# Fitting an antibody to an RHS repeat protein

An arginine projects from a strand of the target, a bacterial RHS repeat domain-containing protein, and meets acidic side chains from both chains of an antibody Fv. All structures here are computer models, and the effects on binding are predicted from them rather than measured.

Target: DGRRQRYRYNAADELIAREDADGRETTYAYDRDGRLASIRVPATEHAPALVERYRWLADGRLASAGGADCEVRYT

Starting antibody: VH: QVQLVQSGAEVKKPGASVKVSCKASGYTFTNNFIHWVRQAPGQGLEWMGYIFPLSGKTSYHQNFKDRVTMTRDTSISTAYMELSRLRSDDTAVYYCARESNTADNIGAWDIWGQGTTVTVSS VL: DIVMSQSPSSLSASVGDRVTITCKSSQSLLESLEKLNLLAWYQQKPGKSPKLLIYWASSRHSGVPDRFSGSGSGTDFTLTISSLQPEDFATYYCQQDAYLPTFGQGTKLEIK

The predicted pose of the binder on its target:
Amino acid sequence: DGRRQRYRYNAADELIAREDADGRETTYAYDRDGRLASIRVPATEHAPALVERYRWLADGRLASAGGADCEVRYT
Amino acid sequence: QVQLVQSGAEVKKPGASVKVSCKASGYTFTNNFIHWVRQAPGQGLEWMGYIFPLSGKTSYHQNFKDRVTMTRDTSISTAYMELSRLRSDDTAVYYCARESNTADNIGAWDIWGQGTTVTVSS
Amino acid sequence: DIVMSQSPSSLSASVGDRVTITCKSSQSLLESLEKLNLLAWYQQKPGKSPKLLIYWASSRHSGVPDRFSGSGSGTDFTLTISSLQPEDFATYYCQQDAYLPTFGQGTKLEIK
Repeated sequence: DGRRQRYRYNAADELIAREDADGRETTYAYDRDGRLASIRVPATEHAPALVERYRWLADGRLASAGGADCEVRYT
Repeated sequence: QVQLVQSGAEVKKPGASVKVSCKASGYTFTNNFIHWVRQAPGQGLEWMGYIFPLSGKTSYHQNFKDRVTMTRDTSISTAYMELSRLRSDDTAVYYCARESNTADNIGAWDIWGQGTTVTVSS
Repeated sequence: DIVMSQSPSSLSASVGDRVTITCKSSQSLLESLEKLNLLAWYQQKPGKSPKLLIYWASSRHSGVPDRFSGSGSGTDFTLTISSLQPEDFATYYCQQDAYLPTFGQGTKLEIK
């Protein structure tokens, strides 16, 4: 339509917020190793909030996403 | 230390406006939603709305939408809530609260201001 | 708005007692992606601001004593204080943010 998404970054150039077409500010949080660990979409009058979590093993493999166990291989 | 410090108590007449400030320290102000909540004497907590300080975007509860304005000044790490056309039933303590954006507790309201008493009387 | 109903509205208890407070929401608070229950518990003492105790229904906030625990899912939630201490006499609120935020009416916990 004519709307634009806006992206906002911290001083380490990590994405910390995204404004969607409806003006809703989705936020992104990182663990101490710089890996994306959580995403939150706030509720509106018309839609409920959403949260996504990512848990990482010490060696960098993804242990779970969205509550499901998983294993992601890295090269 | 992370804290939110609010402006002092206000006494207002019906029909006036009040503007409450909420100054953040100890964290990066622009990165966390700020919620505003009020509590009438002897009553529970009532959510009024939020502001995201980086963008200035707001969302207001329908009961306040036509009378409330939430703003911020990022240069002094301060959020503001202004309520206009005050009525006696707007007498309450007004709180600001920070929504966490850390991975372990994203969305939790972990830091609250001390509250600002607003009394509306004729 | 999502209605949050707390029970009881007040109770009297003695130091050392086990106390439970319930909170029921008018809709499920289980968010669709992570299946987290977006439910928090706060403690408020007279003249003070609320303090976060529990978030996501069962996660204890940093610095909150082990005697506080949260449980439940969907629409039915419980805050438990396993052995009441003198500093625990306060009013307790549940709060949801799965939708536009709403609070329970509060439960006043008084010394017997």

That arginine is target R40. Antibody residues are marked heavy or light and numbered sequentially along each chain.

## CDR-L1, CDR-H1 and CDR-H2 on the target's strands

Q: Are heavy F52→L and light L33→I together expected to enhance or reduce affinity?

A: They are expected to enhance it, and this design becomes the running best. Heavy L52 keeps the phenylalanine's contact with target E25 but gives up A17 and T27. Light I33 touches target E52 as well as L50. Its branching may suit that strand, though either replacement could supply the gain.

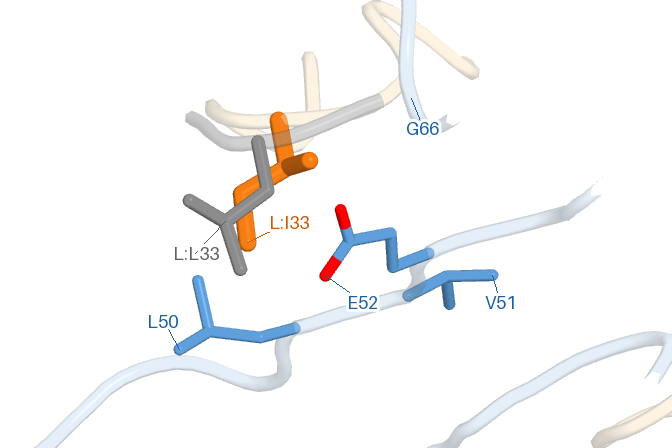
Light L33→I beside target L50, V51 and E52, with the old side chain gray, the new one orange and target residues blue. Dashes in these pictures mark polar contacts in a single prediction; the text goes by what most predictions agree on, which may be fewer bonds.

Q: Does a design with heavy N31→E, light E31→D and light I33→N gain or lose affinity?

A: It loses predicted affinity. Heavy 31 still touches target I16. Light D31 keeps the hydrogen bond to the target V51 backbone but no longer rests against L50 and V51, while light N33 loses target E52. Nearby, light E34 loses its salt bridge to target R53. Short polar side chains may cover this strand poorly.

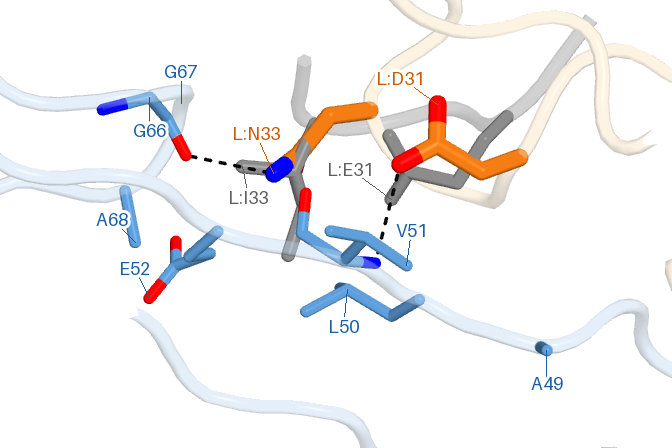
Light I33→N and E31→D near target L50, V51 and E52.

Q: Which should bind more tightly, the heavy F33→L design or the running best?

A: Neither; they are predicted to be about equivalent, so phenylalanine stays. Leucine trades contact with target T27 for P42, apparently an even exchange.

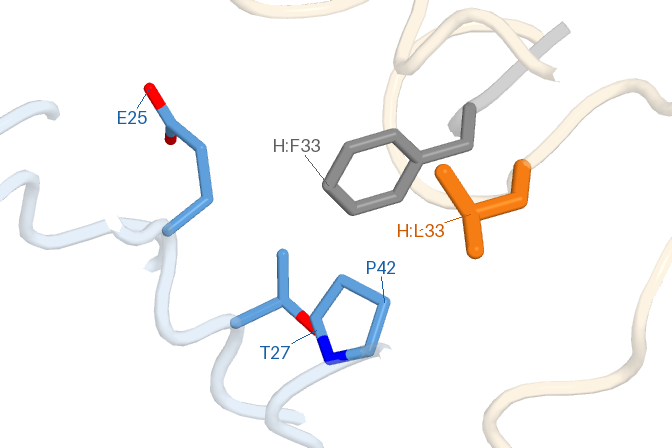
Heavy F33→L among target E25, T27 and P42.

Q: Is heavy L54→I expected to raise or lower affinity?

A: It is expected to raise it, and is carried forward. Both isomers lie against target R8 and I16, so the contacts alone do not explain the gain.

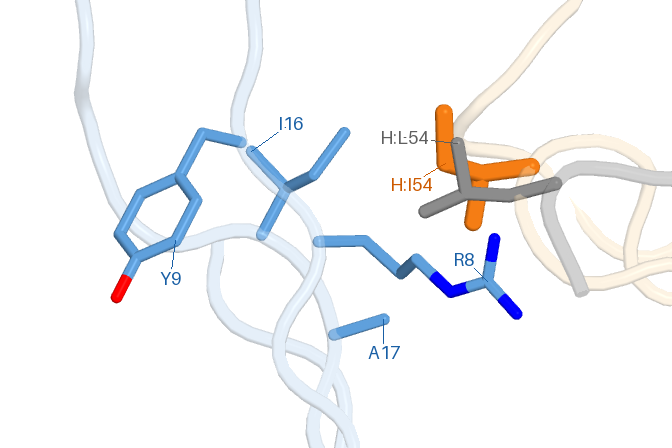
Heavy L54→I beside target R8 and I16.

Q: Does light L38→I gain or lose affinity against the running best?

A: Neither; computed affinity is about the same, and leucine stays. It only grazes target A49, and isoleucine has no lasting contact, so little seems to be at stake.

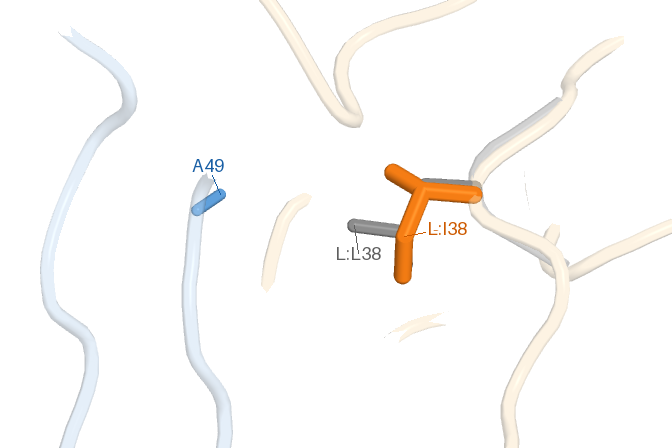
Light L38→I near target A49.

Q: Which is the tighter binder, the running best or a design with heavy I54→W and light E34→F?

A: The running best, by a wide predicted margin. Tryptophan spreads over target R6, Y7, R8 and A17 but leaves I16. Phenylalanine reaches target L50 and G67 but forfeits the glutamate's salt bridge and hydrogen bond with R53. The new aromatic contacts apparently cannot repay those losses.

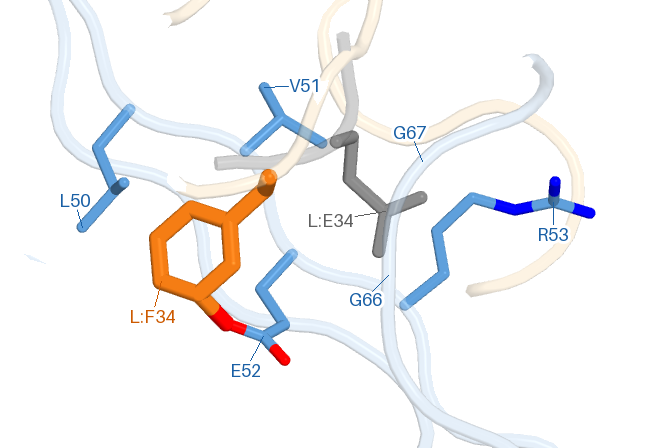
Light E34→F near target L50, E52, R53 and G67.

Q: Should light I33→L, L36→E and D97→Y enhance or reduce affinity?

A: They are expected to reduce it. Light L33 keeps target L50 and E52, and light E36 forms a salt bridge with target R53, which leucine only brushed. Light Y97, however, gives up the salt bridge to target R40. That may be the main cost, although this design does not isolate it.

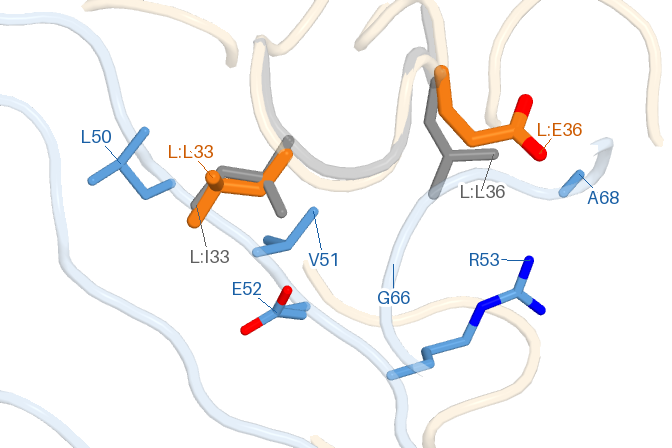
Light I33→L and L36→E near target L50, E52 and R53.

## CDR-H3, CDR-L1 and the target's arginines

Q: Is affinity gained or lost with heavy E99→D, heavy T102→S and light S32→N?

A: It is gained in the model, and all three enter the running best. The shorter heavy D99 keeps the salt bridge to target R40 without lying against it. Heavy F33 now touches that arginine, heavy S100 makes a backbone hydrogen bond with it, and heavy N101 bonds to target T27. The shorter acid may let the loop settle closer. The other replaced positions scarcely meet the target before or after.

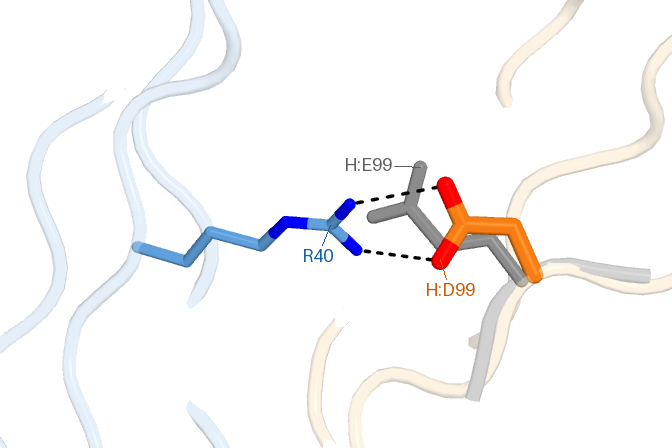
Heavy E99→D beside target R40.

Q: Compare heavy D99→E, heavy I106→V and light I33→L with the running best: which design binds more tightly?

A: The running best is predicted to bind far more tightly. Heavy E99 keeps its salt bridge, but the neighbouring contacts just gained disappear. Heavy V106 loses target V51 and R53, and light L33 loses target V51 and E52, so thinner coverage of that strand probably adds to the cost.

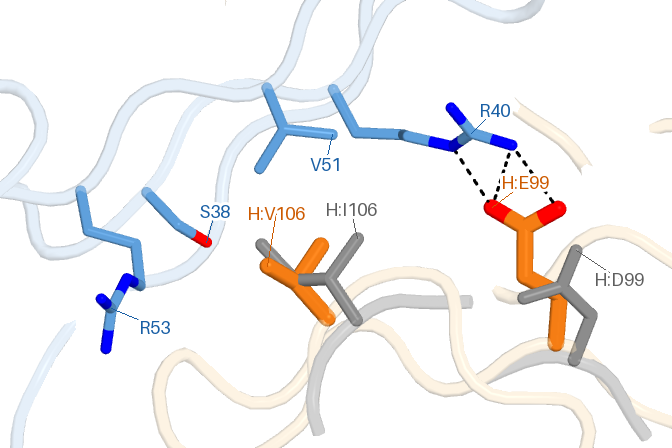
Heavy I106→V and D99→E near target R40, V51 and R53.

Q: Is light E34→W expected to strengthen or weaken binding?

A: It is expected to weaken it. Tryptophan lies against target E52 and A65 through G67, abandoning the salt bridge to R53 and the backbone pairing with V51. Light E31 also loses its hold on the strand. Made alone, this replacement suggests that the glutamate anchors the loop.

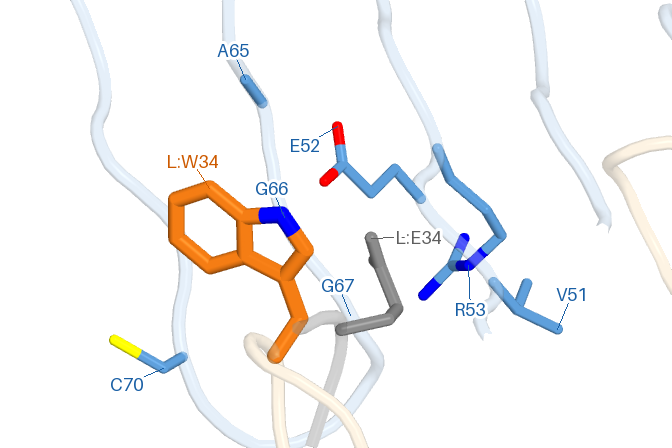
Light E34→W near target V51, E52, R53 and G66.

## CDR-H2 and the loops across the interface

Q: Do heavy I54→L, light N32→S and light I33→L bring a gain or a loss of affinity?

A: A predicted loss. Heavy 54 keeps target R8 and I16, and light 32 loses only a glancing touch. Light L33 exchanges packing along target L50, V51 and E52 for a backbone hydrogen bond with G67. The result fits the earlier preference for isoleucine at heavy 54, and light 33 may contribute.

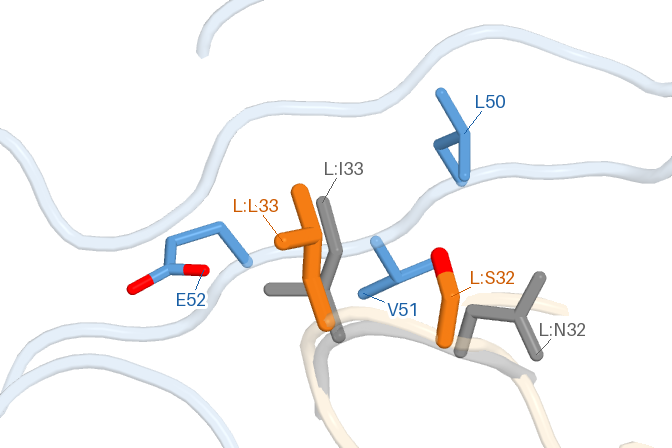
Light I33→L and N32→S beside target L50, V51 and E52.

Q: Which binds more tightly, the running best or a design with heavy L52→Y, heavy S100→Y and light Y99→R?

A: The running best, by prediction. Heavy Y52 engages target T27 and the I16 backbone, where leucine made only faint contacts, and light R99 keeps target P48. But heavy Y100 loses the backbone hydrogen bond with target R40, and light D97 loses its salt bridge there. A looser hold on that arginine plausibly outweighs the additions.

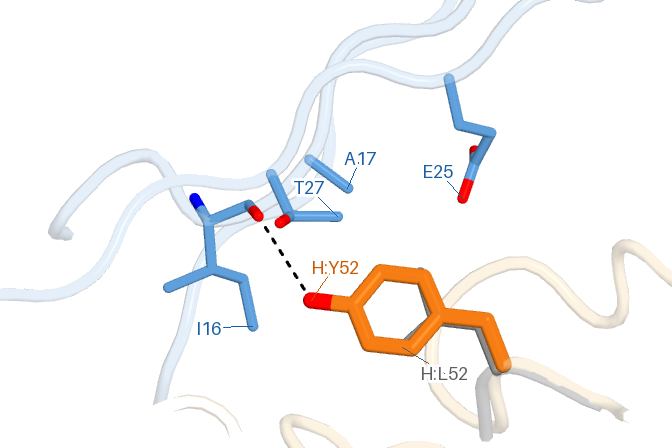
Heavy L52→Y among target I16, A17, E25 and T27.

Q: Are heavy I54→Y and light L36→Q expected to enhance or reduce affinity?

A: They are expected to reduce it greatly. Light Q36 meets target V51 more fully than leucine did, but heavy Y54 loses target I16 while keeping R8. Heavy F33, S100 and N101 also let go of target R40. The cost cannot be assigned to either replacement alone.

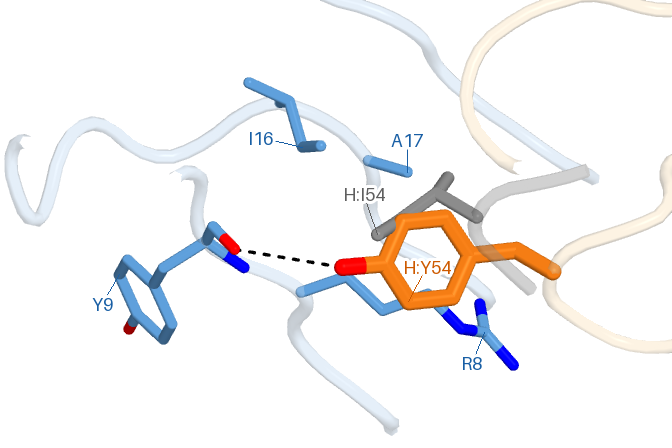
Heavy I54→Y beside target R8 and I16.

Q: Does the heavy I54→N design gain or lose affinity?

A: It loses modelled affinity. Asparagine adds a hydrogen bond to target R8 but leaves I16, and the distant salt bridge between light D97 and target R40 also goes. A polar bond seems a poor substitute for hydrophobic contact here.

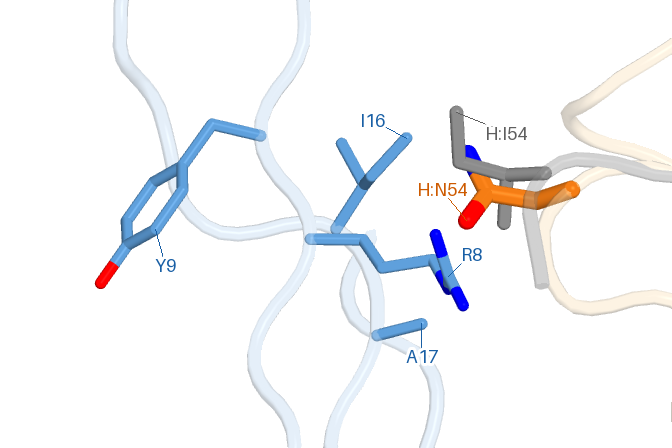
Heavy I54→N beside target R8 and I16.

Q: Set heavy L52→F, heavy K57→S and light I33→L against the running best: which design holds the target more tightly?

A: The running best is predicted to. Heavy F52 firms up contact with target A17, E25 and T27. Serine hydrogen-bonds to target E19 and E25 but lacks lysine's salt bridge to E19 and bond to the G23 backbone. Light L33 slips from target V51 and E52 toward A49. Lost charge pairing, poorer strand coverage or both may be responsible.

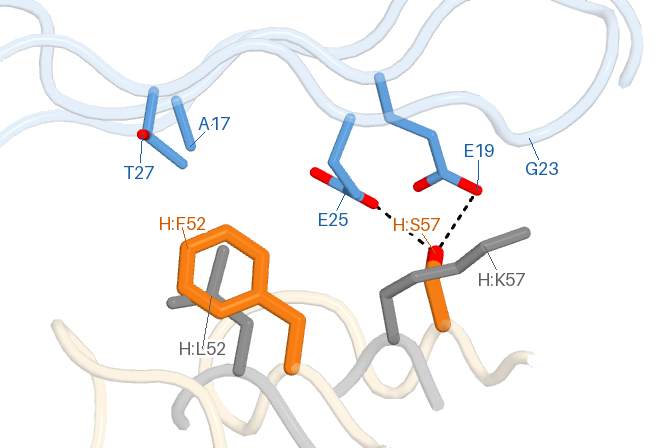
Heavy K57→S and L52→F near target E19, G23, E25 and T27.

Q: Should heavy I106→V raise or lower affinity?

A: It is expected to lower it. Valine, one carbon smaller, keeps target R40 but no longer reaches V51 and R53. Heavy F33, S100 and N101 lose contacts too, suggesting that isoleucine also supports its neighbours.

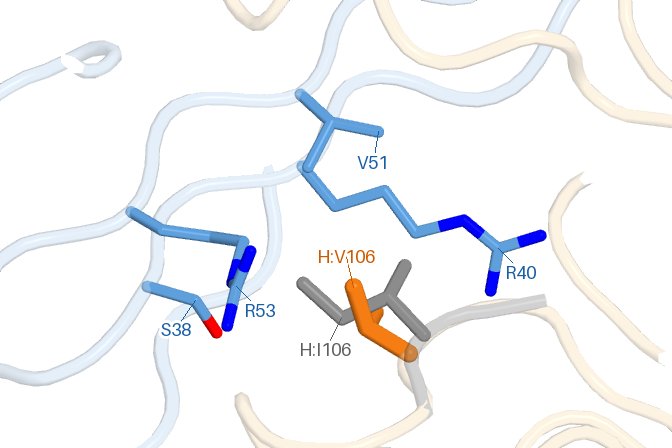
Heavy I106→V near target R40, V51 and R53.

## The whole interface

The best design overall carries heavy F52→L, L54→I, E99→D and T102→S with light S32→N and L33→I. It is predicted to bind far better than the start, with moderate confidence in the modelled interface.

Final antibody: VH: QVQLVQSGAEVKKPGASVKVSCKASGYTFTNNFIHWVRQAPGQGLEWMGYILPISGKTSYHQNFKDRVTMTRDTSISTAYMELSRLRSDDTAVYYCARDSNSADNIGAWDIWGQGTTVTVSS VL: DIVMSQSPSSLSASVGDRVTITCKSSQSLLENIEKLNLLAWYQQKPGKSPKLLIYWASSRHSGVPDRFSGSGSGTDFTLTISSLQPEDFATYYCQQDAYLPTFGQGTKLEIK

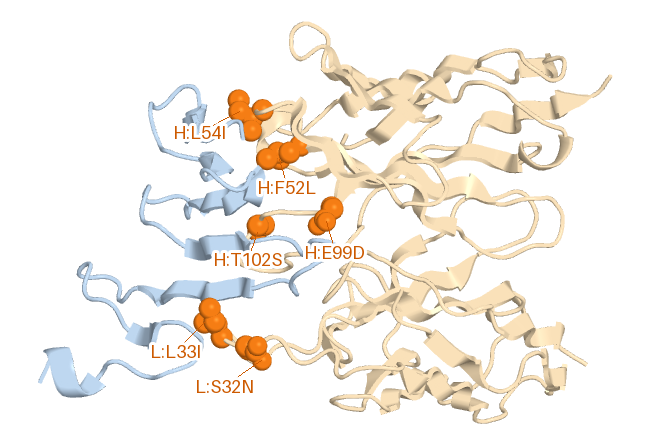
The final complex, with the target pale blue, the antibody pale orange and side chains that differ from the start as orange spheres.

The predictions favor acids facing the target's arginines: aspartates at heavy 99 and light 97 for target R40, and glutamate at light 34 for target R53. They also favor isoleucine at heavy 54 against target R8 and I16, at heavy 106 across target R40, V51 and R53, and at light 33 along target L50 to E52. Heavy K57 complements target E19. The evidence is cleanest for heavy 54, heavy 106 and light 34, each replaced alone; the other preferences rest on combined replacements.

The predictions disfavor aromatics at light 34, shortening heavy 106, and asparagine or, less certainly, large rings at heavy 54. A new contact seldom appears to pay when it loosens the hold on target R40 or R53.